Designing a nanobody against FlgN

The target is the flagellar biosynthesis protein FlgN from Paenibacillus: MSISVIVETMEELISLHDALLETSKEKTPVLVDNRVDRLNKIVLKESKLIKRIEEINQLRIQLIGEYLLSRGYRPDPRVKVSDLIKVIFKAEEKKSLTDIHERLSNKIKELKQVNELNQNLIEHSLSFIDYSINLLMNTPEQDAVYSNPHQQYYASARSGWFDTKA

The starting nanobody, numbered sequentially along its chain, is: QVQLVESGGGLVQAGDSLRLSCAASGRTDSTNLMGWFRQAPGKERERVASIVLLLDRTDYADSVKGRFTISRDNAKRTLYLQMNTLKPEDTAVYYCAAFGAGDGVYWGQGTQVTVSS

Predicted structure:
């Protein structure tokens, strides 16, 4: 398989990451407004996009493996795109792969920033709810109430988007 | 594991056509890329044709482009290589390959194709 097919696969990854980024940005105001019904729809859409991204990323690894095999190297799924760029002789192919790799890397960085913001908003909302519950429960007649900062939502909030596909 | 069984090889004359088949079985759900490789005596194994199952995209070595066609039947879990206008330099053992998750490339046993002048 040619380098151009690897580049096309990475274009699809960028398109999917763009869709995921936009979906994650839609999540921010929904978290602020506590719209649980809309949050569930957004999370489902994210899960489908993440599953598709994993499929295409596996294909990218397989295409790199086939390319290396066709050049007399052993396929190694740990070979990164940056490692592949080092062994390409044709300047046009090397430039195309370098450019697409940088674009994808920048999209991933942007997505991480939005994910961190949304994660912080979830944690802040949970902490504020706990604080508000403690304030309401700690009337003079109820001073023995213990607050536990452990959160029942932490599995979905801590795991990030990679674990939402199931 | 993926198991691959090639068939359809044989002895033919230059200019003839031949169709190879590769029946796939086992766990194929993570396989998105399949292809045909060949190895002539004393030479390295070389890629002949590939198909990206997820995208239905094909690619061919320059030496076979326009003469060979890779295709598949998902219902039968079978990969085909239609070889037209065969040349003596196409003589080789032909292997079906499936690229799986991890470091796995799964190979068939190979089928001999011999093209006489």
């Amino acid at each position: 398989m040619s380098i151009s097919v690897i580049v096309e696969t990475m274009e699809e990854l960028i398109s999917l990451h763009d869709a995921l980024l936009e979906t994650s940005k839609e999540k921010t105001p929904v978290l602020v407004d506590n719209r649980v019904d809309r949050l569930n729809k957004i999370v489902l859409k994210e899960s489908k996009l993440i599953k598709r991204i994993e499929e295409i990323n596996q294909l990218r690894i397989q295409l790199i493996g086939e390319y290396l095999l066709s050049r007399g190297y052993r396929p190694d799924p740990r070979v990164k795109v940056s490692d592949l760029i080092k062994v390409i002789f044709k300047a046009e192919e090397k430039k195309s792969l370098t450019d697409i790799h940088e674009r994808l890397s920048n999209k991933i960085k942007e997505l991480k920033q939005v994910n961190e913001l949304n994660q912080n908003l979830i944690e802040h909302s949970l902490s504020f709810i706990d604080y508000s519950i403690n304030l309401l429960m700690n009337t003079p007649e109820q001073d023995a109430v213990y607050s536990n900062p452990h959160q029942q939502y932490y599995a979905s909030a801590r795991s990030g988007w990679f674990d939402t596909k199931a | 594991q993926v198991q691959l069984v090639e068939s359809g090889g044989g002895l033919v004359q230059a200019g003839d056509s031949l169709r190879l088949s590769c029946a796939a079985s086992g766990r194929t759900d993570s396989t998105n890329l399949m292809g045909w490789f060949r190895q002539a005596p004393g030479k390295e194994r070389e890629r002949v044709a590939s198909i990206v199952l997820l995208l239905d995209r094909t690619d061919y070595a320059d030496s076979v482009k326009g003469r060979f066609t890779i295709s598949r039947d998902n219902a039968k879990r079978t990969l085909y290589l239609q070889m037209n206008t065969l040349k003596p330099e196409d003589t080789a053992v032909y292997y079906c390959a499936a690229f799986g998750a991890g470091d796995g490339v799964y190979w068939g046993q190979g089928t001999q194709v011999t093209v006489s002048s």

All structures and outcomes here are a model's predictions, plausible but never measured.

1. With the starting design as the reference, what does L54Q/L55V do? In the nanobody's CDR2, Leu54 rests against target Glu55, and Leu55 against target Leu59. Prediction: a large loss, with no reliable binding position. Making one leucine polar and shortening the other probably weakens their nonpolar cover over the target helix.

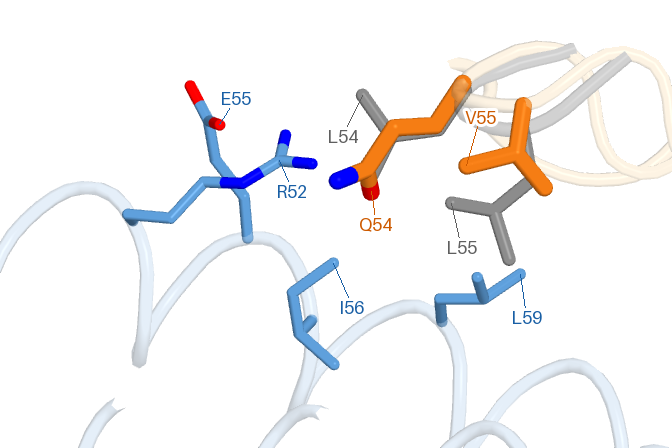
L54Q/L55V near target Glu55 and Leu59, with old side chains gray, new ones orange and target residues blue. Here and below, any dashes link polar atoms that lie close in one sampled model; the text counts only contacts that most of the models share.

2. How does N32Y/A101D fare? Asn32 in CDR1 makes a backbone hydrogen bond to target Gln62, while Ala101 in CDR3 grazes target Gln58 and Gln62. Prediction: the variant binds far worse and finds no convincing placement. Tyrosine may be too bulky here, or aspartate's charge costly to bury.

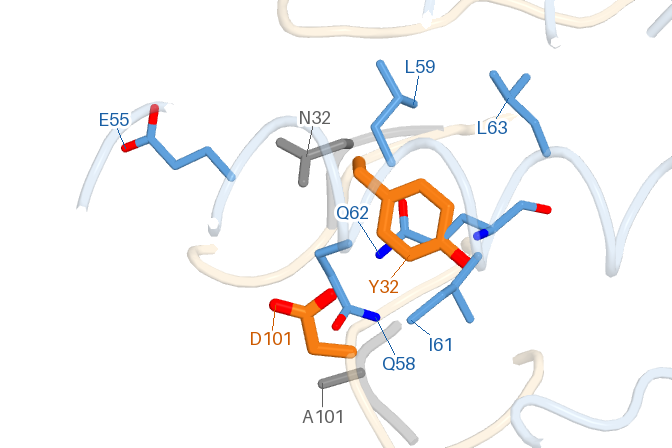
N32Y/A101D near target Gln58, Leu59 and Gln62.

3. What about S50K/F99N? Ser50 in CDR2 touches target Met1 and hydrogen-bonds to Glu66. Phe99 in CDR3 lies against target Gln62, Glu66 and Leu69, with a backbone hydrogen bond to Gln62. Prediction: much worse binding, and an uncertain complex. Lysine could complement the target's glutamate but may lack room, and asparagine cannot replace a broad aromatic face.

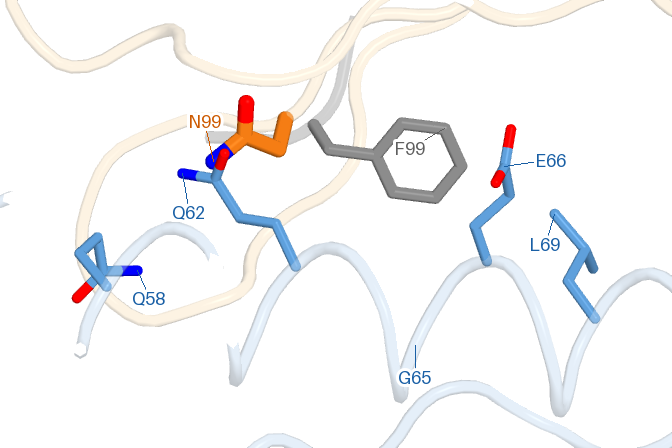
F99N near target Gln62, Glu66 and Leu69.

4. What happens with N32S/A101T, at the CDR1 and CDR3 residues flanking target Gln62? Prediction: essentially no change, so the reference stays. Ser32 keeps the hydrogen bond to target Gln62, as suits a backbone interaction, and Thr101 settles against target Gln58 and Ile61. Small, uncharged replacements seem tolerated, though the added contact brings no evident benefit.

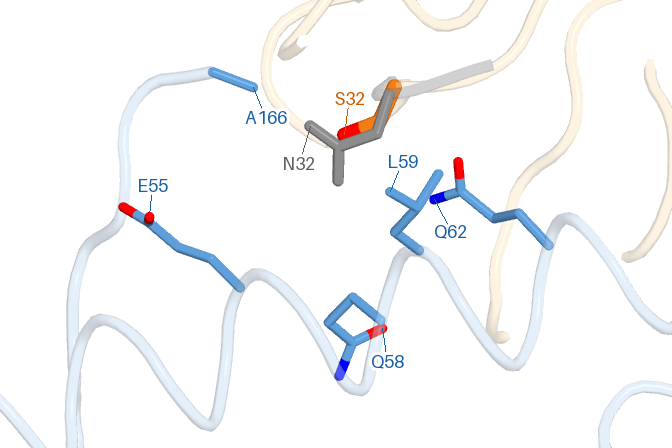
N32S near target Gln58, Leu59 and Gln62.

5. Where does S50Y/D59N lead? Both CDR2 residues touch target Met1, and Ser50 also hydrogen-bonds to target Glu66. Prediction: a steep loss, leaving no dependable pose. Tyrosine probably overfills the serine's space, although removing the charge of Asp59 could also contribute.

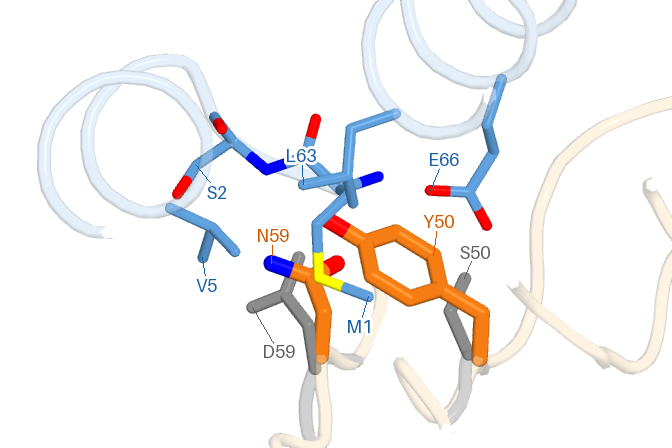
S50Y/D59N near target Met1, Ser2 and Glu66.

6. What follows from I51F/V105D? Ile51 in CDR2 only brushes target Met1, and Val105 in CDR3 sits against target Pro75. Prediction: this pair binds far worse, with no settled arrangement. Aspartate is a poor partner for proline's nonpolar ring, and phenylalanine may disturb the nanobody's own packing.

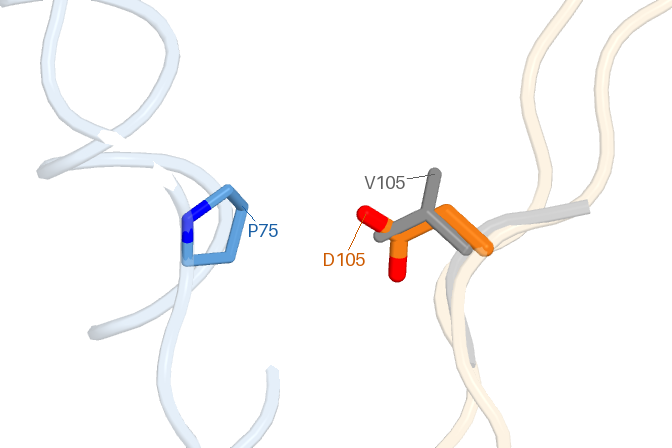
V105D near target Pro75.

7. How does D29S/G100N compare? Asp29 in CDR1 has no lasting target contact, and Gly100 in CDR3 grazes target Gln62. Prediction: a gain, and this variant becomes the reference. Ser29 still makes no steady contact, while Asn100 brushes target Gln62 and Pro77. Nanobody Ala101 now rests on target Gln58 and Ile61, but nanobody Leu54 and Leu55 lose their packing. Replacing glycine may steady CDR3, though the edited residues' own contacts do not explain the gain.

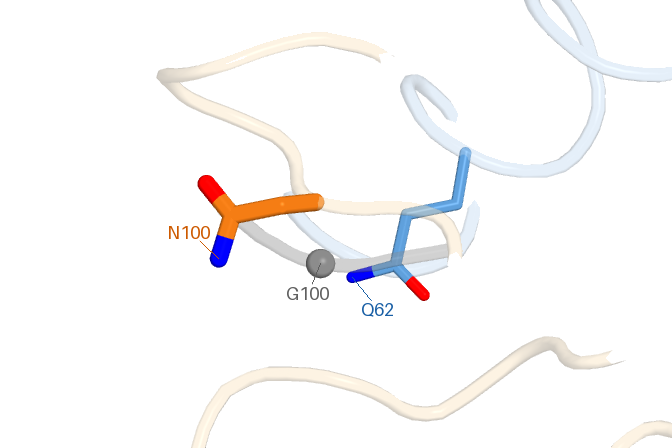
G100N near target Gln62.

8. What does T31L/F99H do? Thr31 in CDR1 lightly touches target Gln62, and Phe99 now spans target Gln62, Gly65, Glu66 and Leu69. Prediction: binding falls sharply, and the nanobody cannot be placed with confidence. Histidine keeps a ring, but a smaller, more polar one that may cover this helix face poorly. Leu31 could share the blame.

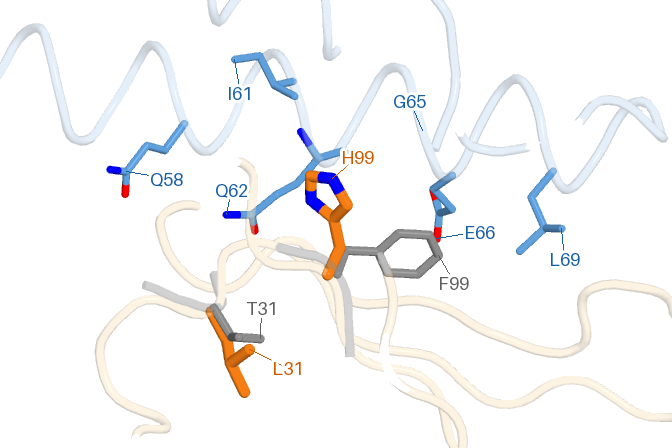
F99H/T31L near target Gln62, Gly65, Glu66 and Leu69.

9. What of D59I/N100V, where Asp59 touches target Met1 and Asn100 skims target Gln62 and Pro77? Prediction: about level with the reference, which is kept. The pose shifts, with Ile59 against target Ser2 and Val5, and Val100 grazing Gln62. Framework Arg47 gains hydrogen bonds to target Ser2 and Ser70 and a salt bridge to Glu66. However, nanobody Asn32 and Leu33 lose their backbone bonds to target Gln62, and Phe99 leaves target Gly65. These exchanges appear to cancel.

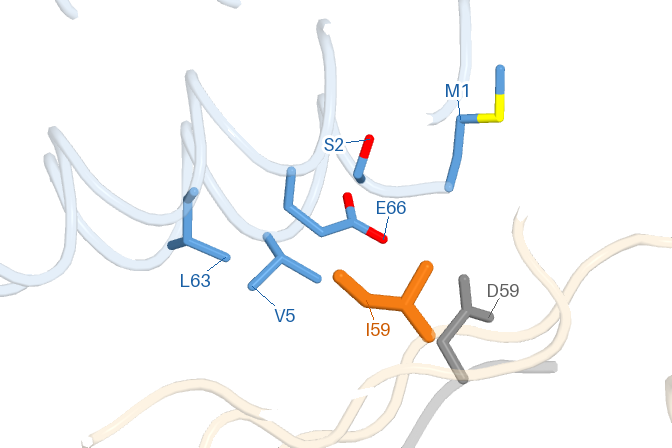
D59I near target Met1, Ser2 and Val5.

10. How does L33T/F99L turn out? Leu33 in CDR1 nestles among target Met1, Gln62, Leu63 and Glu66, its backbone bonded to Gln62, while Phe99 covers target Gln62, Gly65, Glu66 and Leu69. Prediction: a large loss, without a trustworthy complex. Both replacements are smaller, so they probably leave gaps at the center of the interface.

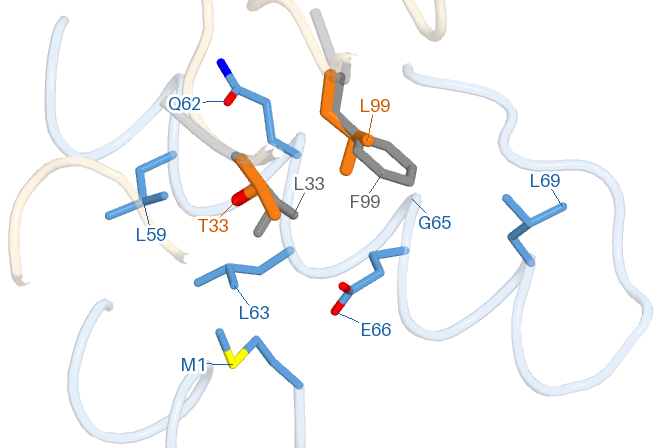
F99L/L33T near target Met1, Gln62, Leu63, Glu66 and Leu69.

11. What comes of L53F/D59E in CDR2? Leu53 has no steady target contact, and Asp59 touches target Met1. Prediction: the variant binds better and takes over as the reference. Phe53 makes no steady contact either, but Glu59 keeps target Met1 and hydrogen-bonds to the backbone of target Ser2. Nanobody Arg47 trades packing for a salt bridge with target Glu66, and nanobody Leu54 lies against target Glu55 and Leu59. Glutamate's longer reach plausibly helps, although Phe53 might act indirectly.

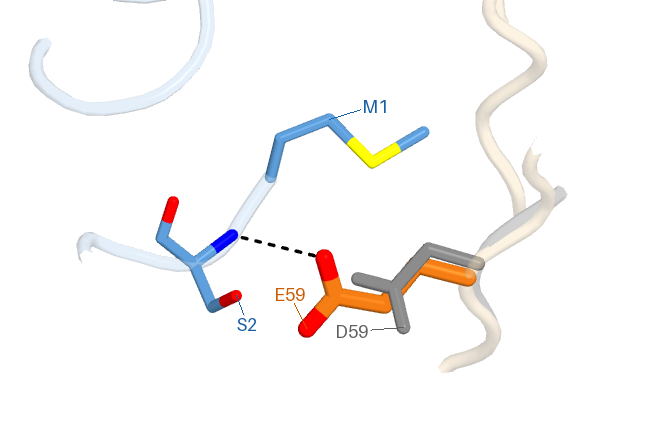
D59E near target Met1 and Ser2.

12. What is the effect of V52I/F99G? Val52 in CDR2 contacts target Met1 and Leu59, and Phe99 lies along the target helix from Gln62 to Leu69. Prediction: far worse binding, with no clear docking position. Glycine removes the aromatic side chain altogether and may loosen CDR3, which could mask any effect of the modestly larger Ile52.

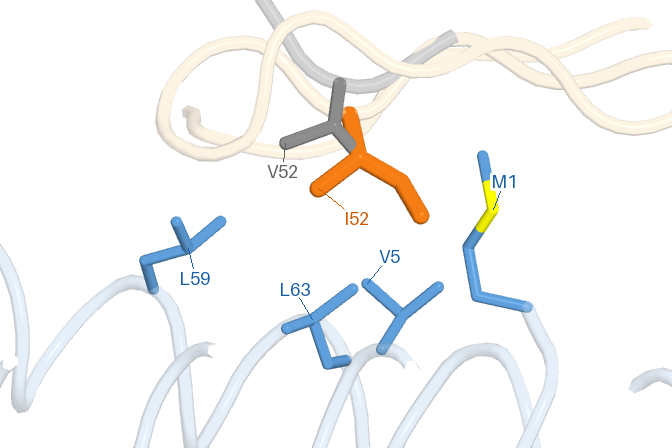
V52I near target Met1, Val5 and Leu59.

13. And S50A/F99L? Ser50 hydrogen-bonds to target Glu66, which also lies under the ring of Phe99. Prediction: a heavy loss, and the pose is unresolved. Alanine lacks the hydroxyl for that bond, and leucine lacks the flat ring. F99L also appears in trial 10, which casts suspicion on it without isolating it.

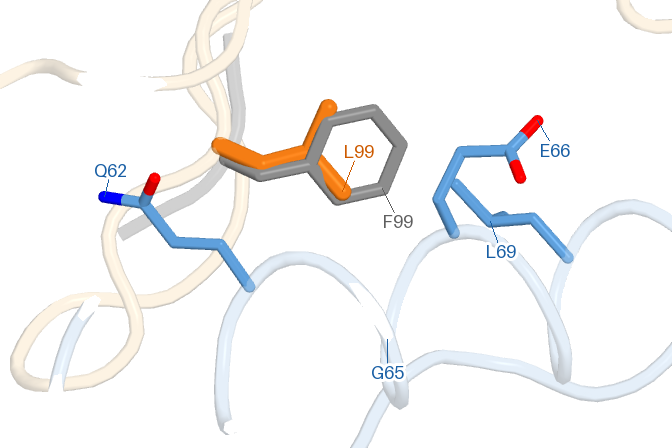
F99L near target Gln62, Gly65, Glu66 and Leu69.

14. How does N32F/S50P perform? Asn32 bonds through its backbone to target Gln62, and Ser50 bonds to target Glu66. Prediction: it binds much worse, with no credible placement. Proline removes the hydroxyl and may distort the nanobody's strand. Phenylalanine, like tyrosine earlier, may be too large for position 32.

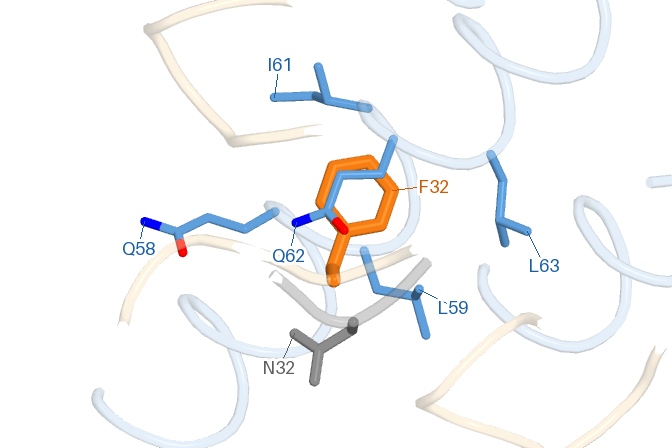
N32F near target Gln58, Leu59 and Gln62.

15. What does F99S/A101I bring in CDR3? Phe99 covers target Gln62, Gly65, Glu66 and Leu69, and Ala101 meets target Gln58 and Ile61. Prediction: a large loss, with no well-defined complex. Serine probably leaves the helix face uncovered, and isoleucine either fails to compensate or adds crowding.

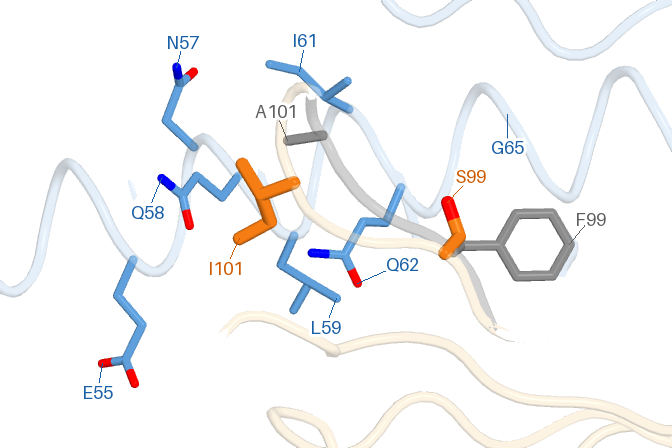
F99S/A101I near target Gln58, Ile61, Gln62 and Gly65.

16. What happens with L33E/S50N? Leu33 sits among target Met1, Gln62, Leu63 and Glu66, and Ser50 hydrogen-bonds to that same glutamate. Prediction: binding is far worse, and no pose is dependable. Glu33 would put a negative charge in a partly nonpolar site beside target Glu66, probably an unfavorable pairing. Asn50 may not reproduce serine's bonding geometry.

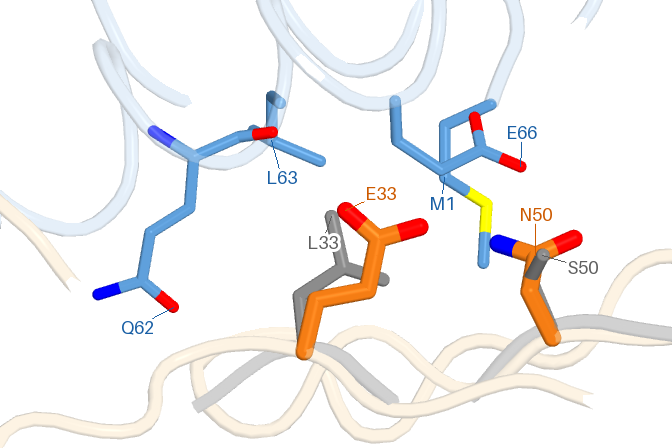
L33E/S50N near target Met1, Leu63 and Glu66.

17. How does N32H/G102A fare? Asn32 makes its backbone bond to target Gln62, and Gly102 in CDR3 skims target Pro77. Prediction: a gain, making this the reference. His32 keeps the backbone bond, hydrogen-bonds to target Gln58 and lies against Gln58, Leu59 and Gln62. Ala102 still only skims the target's proline. Histidine's compact, polar ring may fit where larger rings do not, though Ala102 could also help by stiffening CDR3.

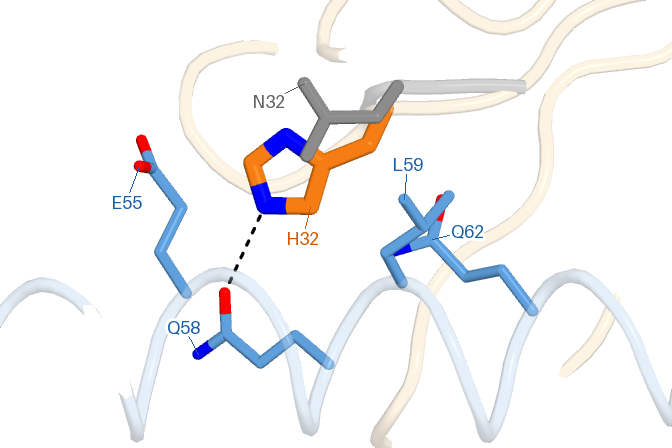
N32H near target Gln58, Leu59 and Gln62.

The best design carries D29S/N32H/L53F/D59E/G100N/G102A and is predicted to bind far better than the start, with a confidently modelled interface: QVQLVESGGGLVQAGDSLRLSCAASGRTSSTHLMGWFRQAPGKERERVASIVFLLDRTEYADSVKGRFTISRDNAKRTLYLQMNTLKPEDTAVYYCAAFNAADGVYWGQGTQVTVSS

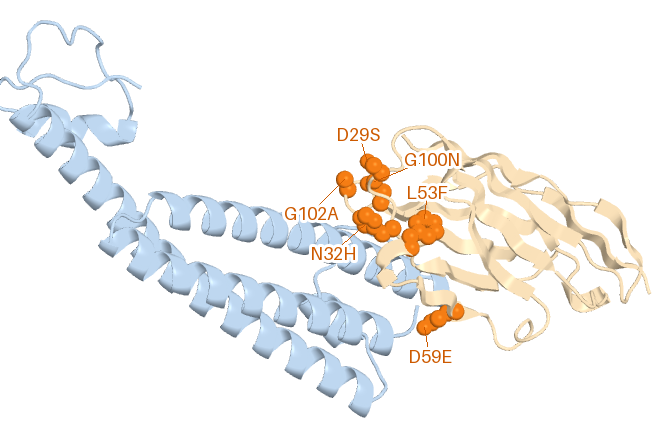
The whole final complex, with the target pale blue, the nanobody pale orange and side chains that differ from the start as orange spheres.

What does FlgN want from a binder? The predictions favor close coverage of its helix from Glu55 to Leu69, along with its N-terminus. Since every edit came paired, preferences at single positions are inferences.

At the center, the nanobody supplies a flat, nonpolar ring at Phe99, an aliphatic side chain at Leu33 and a small hydroxyl-bearing one at Ser50. The backbones of its Ser30, His32 and Leu33 hydrogen-bond to target Gln62, and its Arg47 pairs with target Glu66. Nonpolar nanobody residues surround these: Val52, Leu54 and Leu55 on target Leu59, Phe37 and Trp107 on target Leu69, and Val105 on target Pro75. Nanobody Arg57 forms a salt bridge with target Glu8.

The room for improvement appears to lie around this core. The predictions favor histidine at nanobody position 32 to engage target Gln58, glutamate at 59 to reach target Ser2, and a small, uncharged residue at 101, with Asn100 and Ala102 possibly steadying CDR3. They argue against replacing Phe99, Ser50 or Leu33, placing larger rings at 32, trimming the nonpolar cover at 54 and 55, or putting acidic side chains on the nonpolar contacts at 33, 101 and 105.